# Reading the interface between a nanobody and FlhE

The target is the flagellar protein FlhE from Chromohalobacter.

Target sequence: MAPFAKAVEAGSWAVTLPRGPLLTTPGRDERTAPLRPPEAHTVGDGHITRVSWRYVTKRPSDVRAWLCHPRRCVELATRRGGTRALQGLSAQGPFVLRFRRAASRNAPRAGVRIEDLQLIVNYR

Starting nanobody, numbered sequentially along the chain: QVQLQESGGGLVQAGGSLRLSCAASRSIDSIVSMNWYRQPPGMQRELVATILSFGFIDYADSVKGRFTISRDRARNTVYLQMNSLKPEDTGVYYCNALYQPPGERWALDYWGQGTQVTVSS

A model of the two together, with the target as the first chain:
């Protein structure tokens, strides 16, 4: 074990939530718990180079999503993709994904479950 | 656990091409991302190319347009086609898999042993 010669090297971490938030009330935000790397010491002082995501819903639904770091939130325009908008921020996160179901005249009565939510953080 | 085996490194003249391979011991559809990193002599490791399980691909700016990452699901293998090689592409190239075991919340990094690429002028 090298107690103080740890260099920050480029790497990545990811988390998957098979079942994410349930969106029952249109217009109301639902959030994940804070998402952190599994081993903070591995990430160290690493800085984000890119964050990638995916999520699904079982039915076509008008859902808006945001990826929030403590200092900045970014709207996710697609159900899967990548962004450099958080570049330079701590790769430790924590990250919160926030979801909102659009108010719609024909919105289904059943809630919309966010499923297979995946966050991937690249850092250096 | 994921075992990764790189191959395809070697010595090549500037302007030449090489194709690196990384065979994985698990289905690459179950791996969150497959990545190529490189470590130039005396420098820190840097990401070169990434392919996510859902098909998203990205490259370092320094290799964009010259390198192509791809995958062969039948062989559980990811490739890095490196064209128009330059001396500054010299380094040890590492395959990396970000794998989340069933039932786990987090993925873990797994690294290959590295393969040397040397580009002579």
């Amino acid at each position: 074990m090298a107690p103080f010669a740890k260099a920050v090297e480029a790497g990545s971490w990811a988390v998957t939530l098979p079942r994410g938030p349930l969106l029952t009330t249109p217009g109301r935000d639902e959030r994940t718990a804070p998402l952190r790397p599994p081993e903070a010491h591995t990430v160290g002082d690493g800085h984000i180079t890119r964050v990638s995501w995916r999520y699904v819903t079982k039915r076509p639904s008008d859902v808006r999503a945001w990826l929030c770091h403590p200092r900045r939130c970014v709207e996710l325009a697609t159900r899967r993709g990548g962004t450099r908008a958080l570049q330079g921020l701590s790769a430790q996160g924590p990250f919160v994904l926030r979801f909102r179901r659009a108010a719609s005249r024909n919105a289904p009565r059943a809630g919309v479950r966010i499923e297979d939510l995946q966050l991937i953080v690249n850092y250096r | 656990q994921v075992q990764l085996q790189e191959s395809g490194g070697g010595l090549v003249q500037a302007g030449g091409s090489l194709r690196l391979s990384c065979a994985a011991s698990r289905s690459i559809d179950s791996i969150v991302s497959m990545n190529w990193y490189r470590q130039p002599p005396g420098m820190q490791r840097e990401l070169v190319a990434t392919i996510l399980s859902f098909g998203f691909i990205d490259y370092a700016d320094s290799v964009k347009g010259r390198f192509t990452i791809s995958r062969d699901r039948a062989r559980n293998t990811v490739y890095l086609q490196m064209n128009s090689l330059k001396p500054e592409d010299t380094g040890v190239y590492y395959c990396n898999a970000l794998y989340q075991p069933p039932g786990e919340r987090w993925a873990l990094d797994y690294w290959g042993q590295g393969t040397q690429v040397t580009v002579s002028s």

Every structure and every verdict on binding here comes from computation, not measurement.

## CDR2 and CDR3 against the target's strands

Does the binder attach better after Leu52Arg and Phe56Leu, both in CDR2? No, it is predicted to attach far less well. In the starting design, our first baseline, Leu52 rests on the target's Ile120, and Phe56 lies against the target's Arg50 and Gly82. The mutant cannot be placed reliably. A positive charge may be unwelcome beside an isoleucine and an arginine, though losing the aromatic ring could matter too.

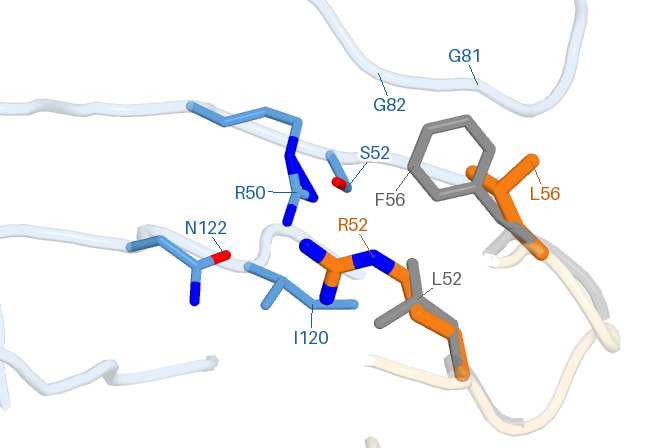
Leu52Arg and Phe56Leu laid onto the earlier pose near target Arg50, Gly82 and Ile120, with old side chains gray, new ones orange and target residues blue. These views use one predicted model apiece and draw its polar contacts as dashes; the text counts only contacts that most of the models share.

With Leu52Met and, in CDR3, Leu98Phe, does the mutant bind more or less avidly? Far less avidly, by prediction, with no convincing bound arrangement. The binder's Leu98 normally lies across the target's Ser12, Trp13 and Ala14. A phenyl ring may be too bulky there, or flexible methionine may cover the target's Ile120 less well than leucine does.

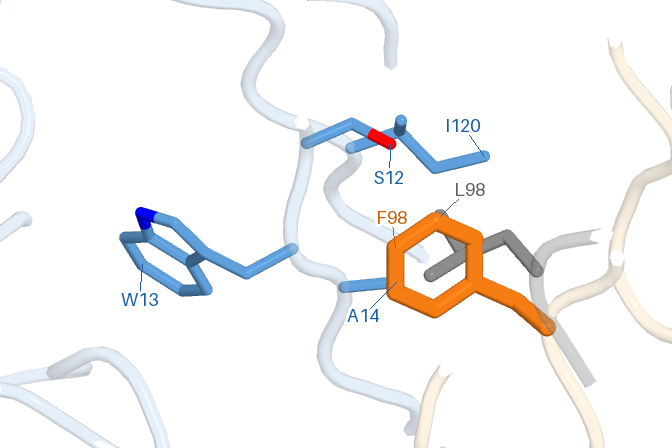
Leu98Phe beside target Ser12, Trp13 and Ala14.

What do Leu52Val and Gln100His do to binding? They are predicted to impair it. Valine still reaches the target's Ile120, but histidine only grazes the target's Thr16, to which Gln100 makes a hydrogen bond. The binder's Trp106 gains packing against target Trp13 and Arg36 while losing its hydrogen bond to the Arg36 backbone. The lost bonds may outweigh the new packing.

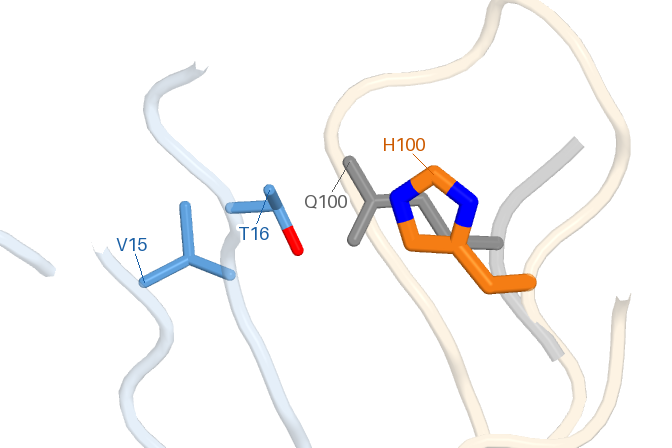
Gln100His beside target Val15 and Thr16.

Do Phe54Asn and Gln100Phe favour or disfavour binding? They strongly disfavour it in the model, and no dependable pose emerges. In the baseline, Phe54 of CDR2 lies against the target's Arg54 and Arg80, whose long, charged side chains suit an aromatic neighbour. Asparagine offers much less surface, while phenylalanine at 100 cannot supply glutamine's hydrogen bond. Either could be responsible.

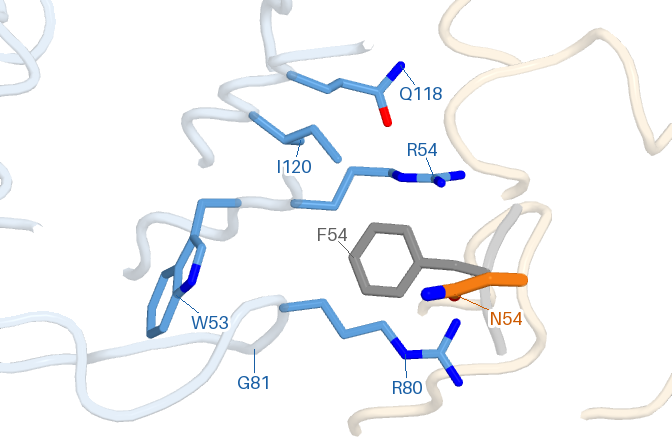
Phe54Asn laid onto the earlier pose, near target Trp53, Arg54 and Arg80.

## CDR1 and the edge of CDR3

Do Val32Pro and Gln100Leu hurt or help? They help predicted binding, and this mutant becomes the baseline. In CDR1, position 32 exchanges contact with the target's Ile120 for contact with its Gln118. Leu100 replaces the hydrogen bond to target Thr16 with packing, and the binder's Thr50 now meets target Arg50. Proline may steady the loop, and leucine may suit threonine's methyl group, but their contributions cannot be separated here.

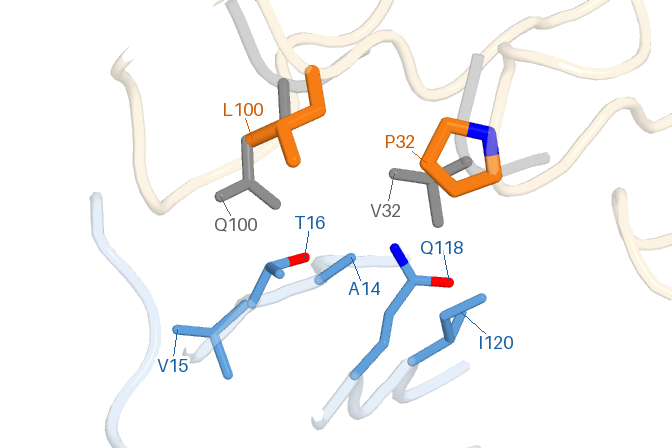
Val32Pro and Gln100Leu near target Thr16, Gln118 and Ile120.

Does this new baseline attach better after Pro32Ile and Leu98Phe? No, it is expected to attach far less well. Pro32 touches the target's Gln118 and Leu98 covers its strand from Ser12 to Ala14, but the mutant has no trustworthy pose to compare. Leu98Phe has now accompanied a large loss with different partners, which suggests limited room over that strand without proving it.

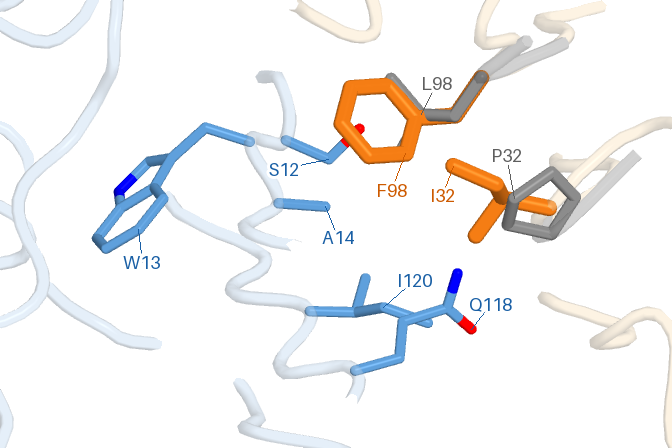
Leu98Phe and Pro32Ile near target Ser12, Trp13, Ala14 and Gln118.

Is binding more or less avid with Ser33Arg and Ala107Ile? Much less avid, the prediction says, and the binder's placement is uncertain. Both original side chains are small: Ser33 scarcely reaches the target's Ile120, and Ala107 makes a backbone hydrogen bond with the target's Ala14. Such pairing requires the chains to lie close, so added bulk at either site could push them apart.

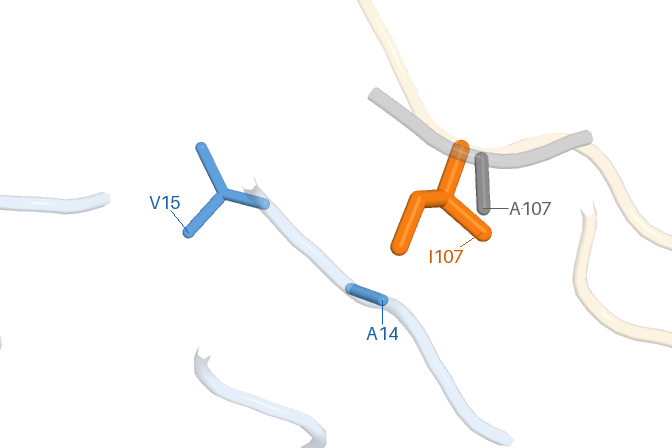
Ala107Ile laid onto the earlier pose beside target Ala14 and Val15.

What happens to binding with Pro32Asp and Arg105Gly? It is severely impaired in the model, which settles on no clear pose. Arg105 in CDR3 pairs its backbone with that of the target's Thr16. Glycine could make the same bond in principle, but its flexibility may loosen the loop. Aspartate, meanwhile, puts a charge where proline rests against the target's Gln118.

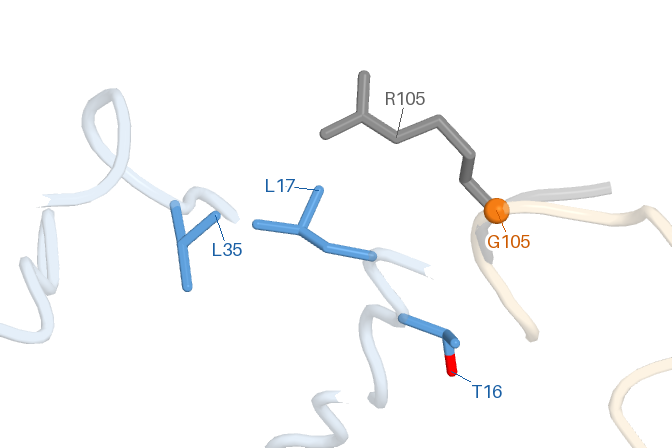
Arg105Gly near target Thr16, Leu17 and Leu35.

## Around the target's arginines

Do Pro32Phe and, in CDR2, Thr50Phe favour binding? They are computed to disfavour it heavily. Phe32 extends beyond the target's Gln118 to its Ala14 and Ile120, and Phe50 keeps target Arg50 while adding Asn122. The binder's Leu47 and Tyr59 gain contacts too. However, Phe54 loses target Trp53, and Phe56 loses target Arg50. The new rings may displace CDR2, so additional contacts need not mean a better fit.

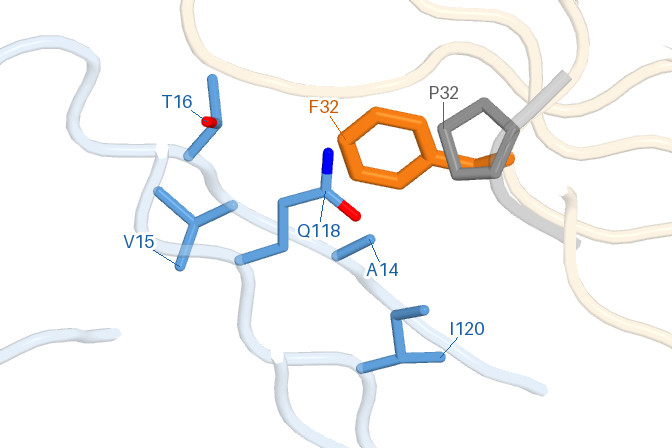
Pro32Phe among target Ala14, Gln118 and Ile120.

Do Leu52Tyr and Arg105Glu help or hurt? They hurt predicted binding badly. Tyr52 keeps contact with the target's Ile120 and adds hydrogen bonds to its Arg50 and Ser52, while Glu105 preserves the backbone pairing with target Thr16. Elsewhere, despite gains by the binder's Leu98 and Asp109, framework Tyr37 loses target Gly11, framework Arg45 loses its bond to target Ala10, and Phe56 leaves target Arg50. Local gains may come at the expense of the binder's overall seating.

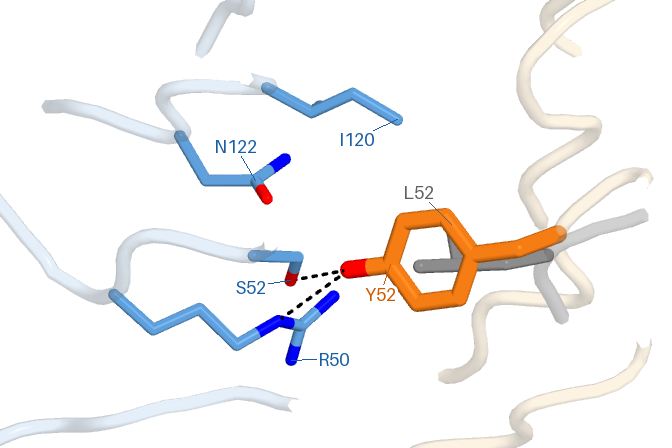
Leu52Tyr among target Arg50, Ser52, Ile120 and Asn122.

Is attachment better after Phe54Tyr and Phe56Thr? No, it is modelled as far poorer, and the binder adopts a different pose. The baseline's phenylalanines together cover the target's Arg50, Trp53, Arg54 and Arg80 through Gly82. Tyr54 instead meets the target's Glu75 and Ala77, and Thr56 finds no lasting partner. The original rings probably help to locate CDR2.

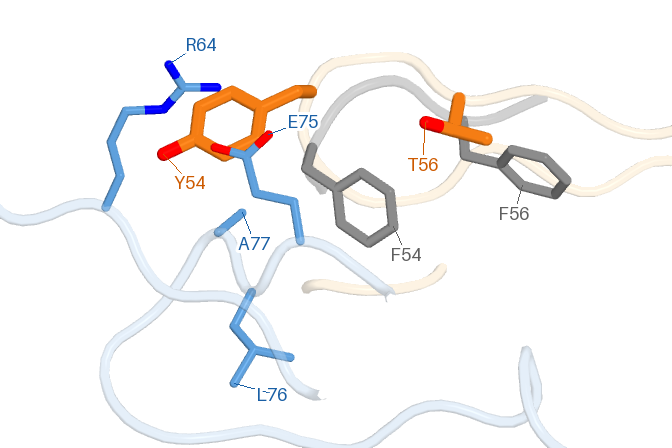
Phe54Tyr and Phe56Thr near target Glu75 and Ala77, with the old binder laid onto the new pose.

## The flanks of CDR1 and CDR3

Does a mutant with Ile28Leu and Asp109Ser bind more or less avidly? More avidly, by prediction, and both changes enter the baseline. Position 28 in CDR1 has no persistent target contact before or after. Asp109 in CDR3 only brushes the target's Ser12, and serine holds no steady contact at all. The binder's Thr50 also loses target Arg50. The contacts do not explain this gain.

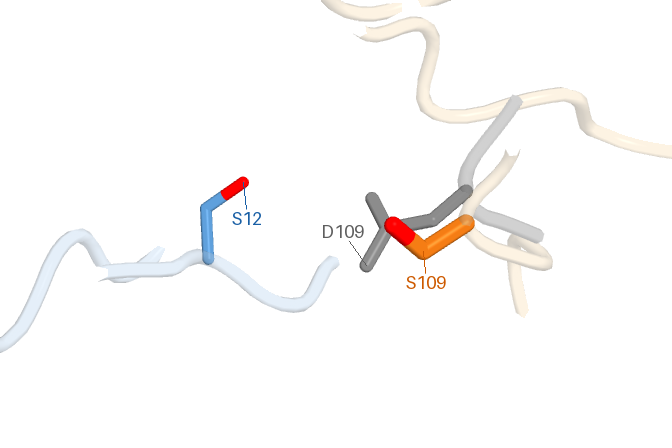
Asp109Ser near target Ser12.

How do Ser33Asp and Leu52Ile affect binding? They are predicted to impair it greatly, leaving no credible pose. Both positions lie by the target's Ile120, with Ser33 at the fringe and Leu52 against it. A carboxylate may be costly beside that nonpolar side chain, and isoleucine, which branches closer to the backbone, may not fit where leucine does.

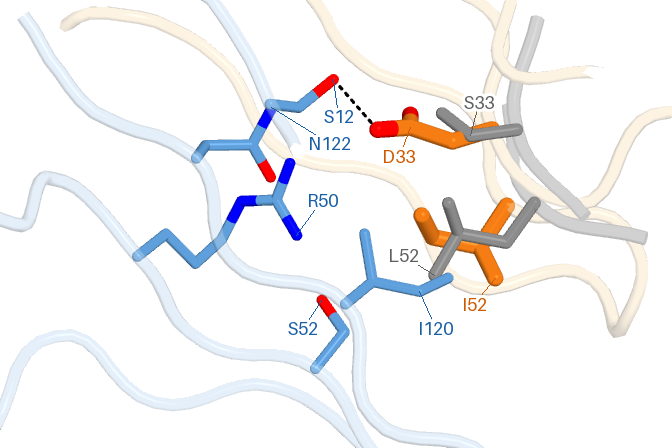
Leu52Ile and Ser33Asp near target Ser52, Ile120 and Asn122.

Do Leu100Gln and Trp106Asn favour or disfavour binding? Neither, as predicted binding is about the same, so the baseline stays. Gln100 recovers its hydrogen bond to the target's Thr16. Trp106 spreads over the target's Trp13, Val15 and Arg36 through Pro38, whereas asparagine keeps only Pro38. The binder's Ala107 and Leu108 gain packing against target Ala14 and Glu39, respectively, which may compensate. A broad footprint does not necessarily make a residue essential.

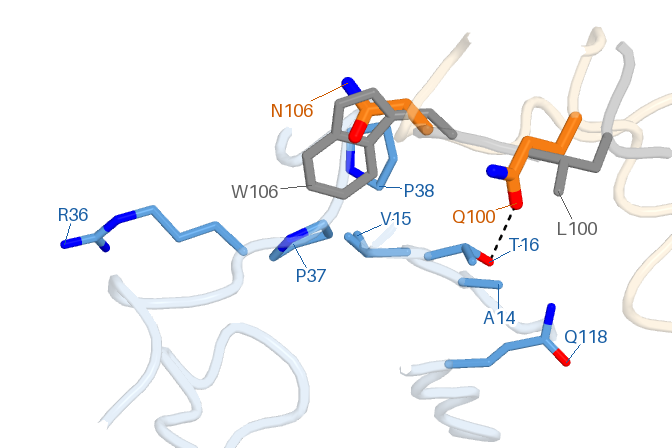
Trp106Asn and Leu100Gln near target Val15, Thr16, Arg36 and Pro38.

## The CDR2 tip and the target's Pro38 loop

Do Phe54Gln and Arg105Tyr hurt or help? They hurt considerably in the prediction. Gln54 still lies against the target's Arg54 and Arg80, adding a backbone hydrogen bond to the latter, but loses target Trp53. Tyr105 keeps the backbone pairing with target Thr16 and trades target Leu17 for Pro18. Phe56 also loses target Arg50. Glutamine may be a poor substitute for a flat ring against arginines, though Arg105Tyr could share the blame.

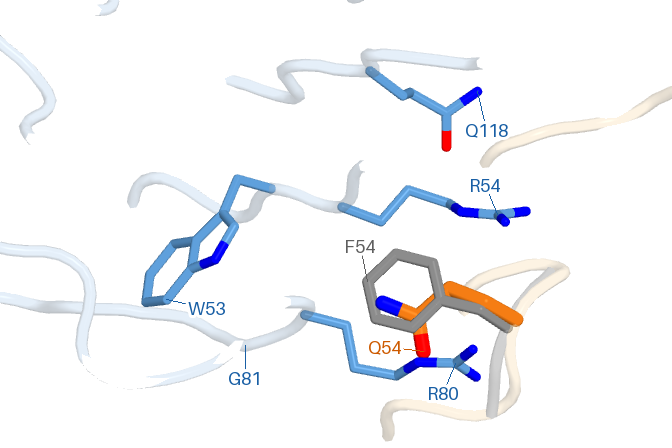
Phe54Gln beside target Trp53, Arg54 and Arg80.

Does the binder attach better with Asp58Gln and Trp106Asn? Yes, it is predicted to, and this mutant becomes the baseline. In CDR2, Asp58 forms salt bridges with the target's Arg50 and Arg84. Gln58 gives these up, stays against Arg50 and hydrogen-bonds to target Ser52. Phe56 shifts from target Arg50 and Gly82 to Arg80. Asn106 again keeps only target Pro38, while Leu98 and Ala107 gain packing against target Ala14. Since Trp106Asn earlier belonged to a neutral pair, Gln58 is a plausible source of the gain, but Leu100Gln may have masked a benefit there.

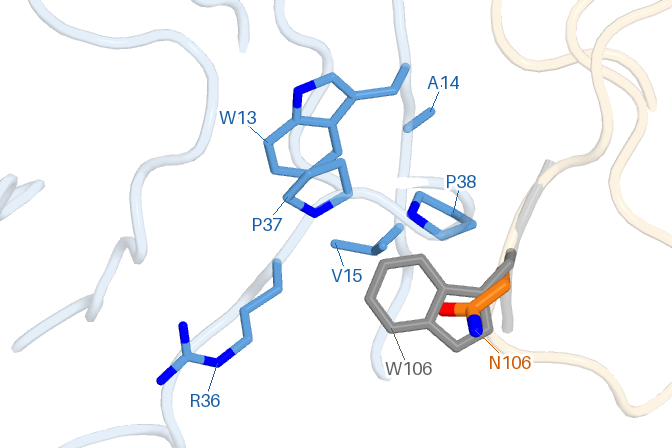
Trp106Asn near target Trp13, Ala14, Val15 and Pro38.

Do Phe54Tyr and Phe56Val make binding more or less avid? Less avid, according to the model. Tyr54 retains the target's Arg54 and Arg80 and adds hydrogen bonds to its Trp53 backbone and Arg80. Valine, however, has no lasting contact, where Phe56 covers the target's Arg80 and Gly81. Glycine leaves a flat patch of backbone that a ring can lie on, and valine is probably too short to reach it.

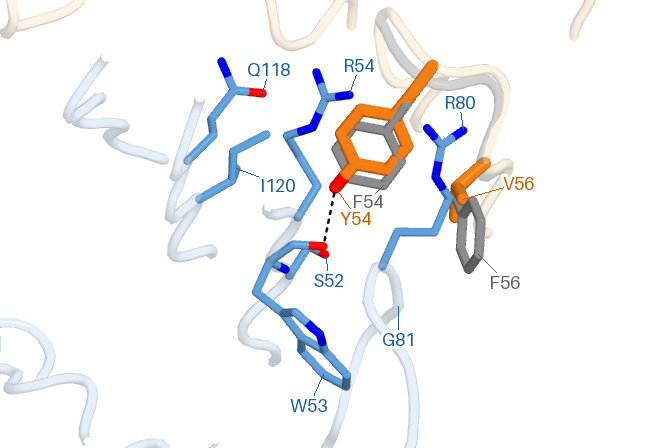
Phe54Tyr and Phe56Val near target Trp53, Arg54, Arg80 and Gly81.

What do Ser33Phe and Asn106Val do to binding? They sharply impair predicted binding, no reliable pose remains, and neither is kept. Ser33 only skims the target's Ile120, but that need not mean there is room for a ring. Valine may also reshape CDR3 where Asn106 meets the target's Pro38.

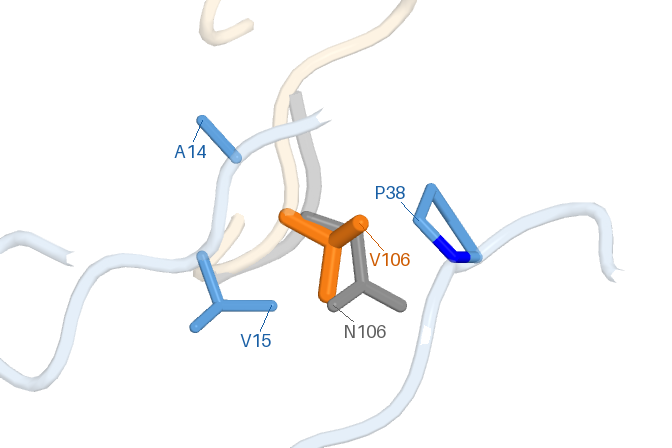
Asn106Val near target Ala14, Val15 and Pro38.

## The whole interface

The best design carries Ile28Leu, Val32Pro, Asp58Gln, Gln100Leu, Trp106Asn and Asp109Ser. It is predicted to bind far better than the starting nanobody, with a confidently modelled interface.

Final sequence: QVQLQESGGGLVQAGGSLRLSCAASRSLDSIPSMNWYRQPPGMQRELVATILSFGFIQYADSVKGRFTISRDRARNTVYLQMNSLKPEDTGVYYCNALYLPPGERNALSYWGQGTQVTVSS

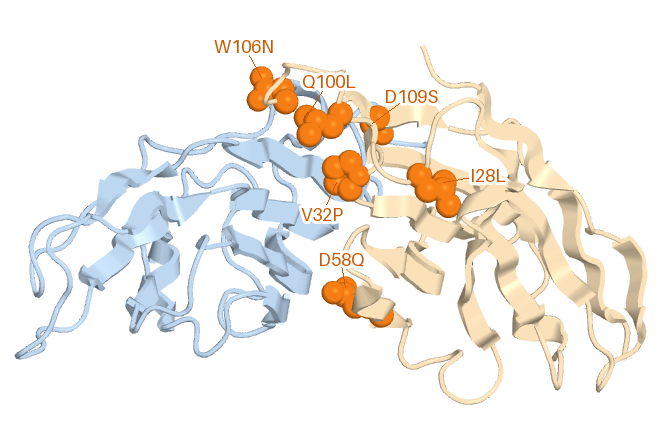
The final complex, with the target pale blue, the binder pale orange and side chains that differ from the start as orange spheres.

What, then, does FlhE want from a binder? The predictions favour a CDR3 that runs closely along the target's strand from Ser12 to Thr16. The backbones of Arg105 and Ala107 pair with that strand, and Leu98 and Leu100 supply nonpolar cover. Position 106 can manage with asparagine, and serine serves at 109. In the framework, Tyr37 and Arg45 hold the target's Glu9 to Gly11, and Asp61 forms a salt bridge with its Arg84, although no mutant tests these positions.

In CDR2, the predictions favour leucine at 52 against the target's Ile120, phenylalanines at 54 and 56 over its Arg54, Arg80 and Gly81, and neutral, polar glutamine at 58 beside its Arg50 and Ser52. In CDR1, they favour proline at 32 and a small serine at 33.

Because the changes come in pairs, each individual preference remains an inference. With that caution, the predictions argue against extra bulk at binder positions 32, 33, 50, 98 and 107, against charge at 32, 33 and 52, and against replacing Leu52 or either CDR2 phenylalanine, even for a side chain that adds hydrogen bonds.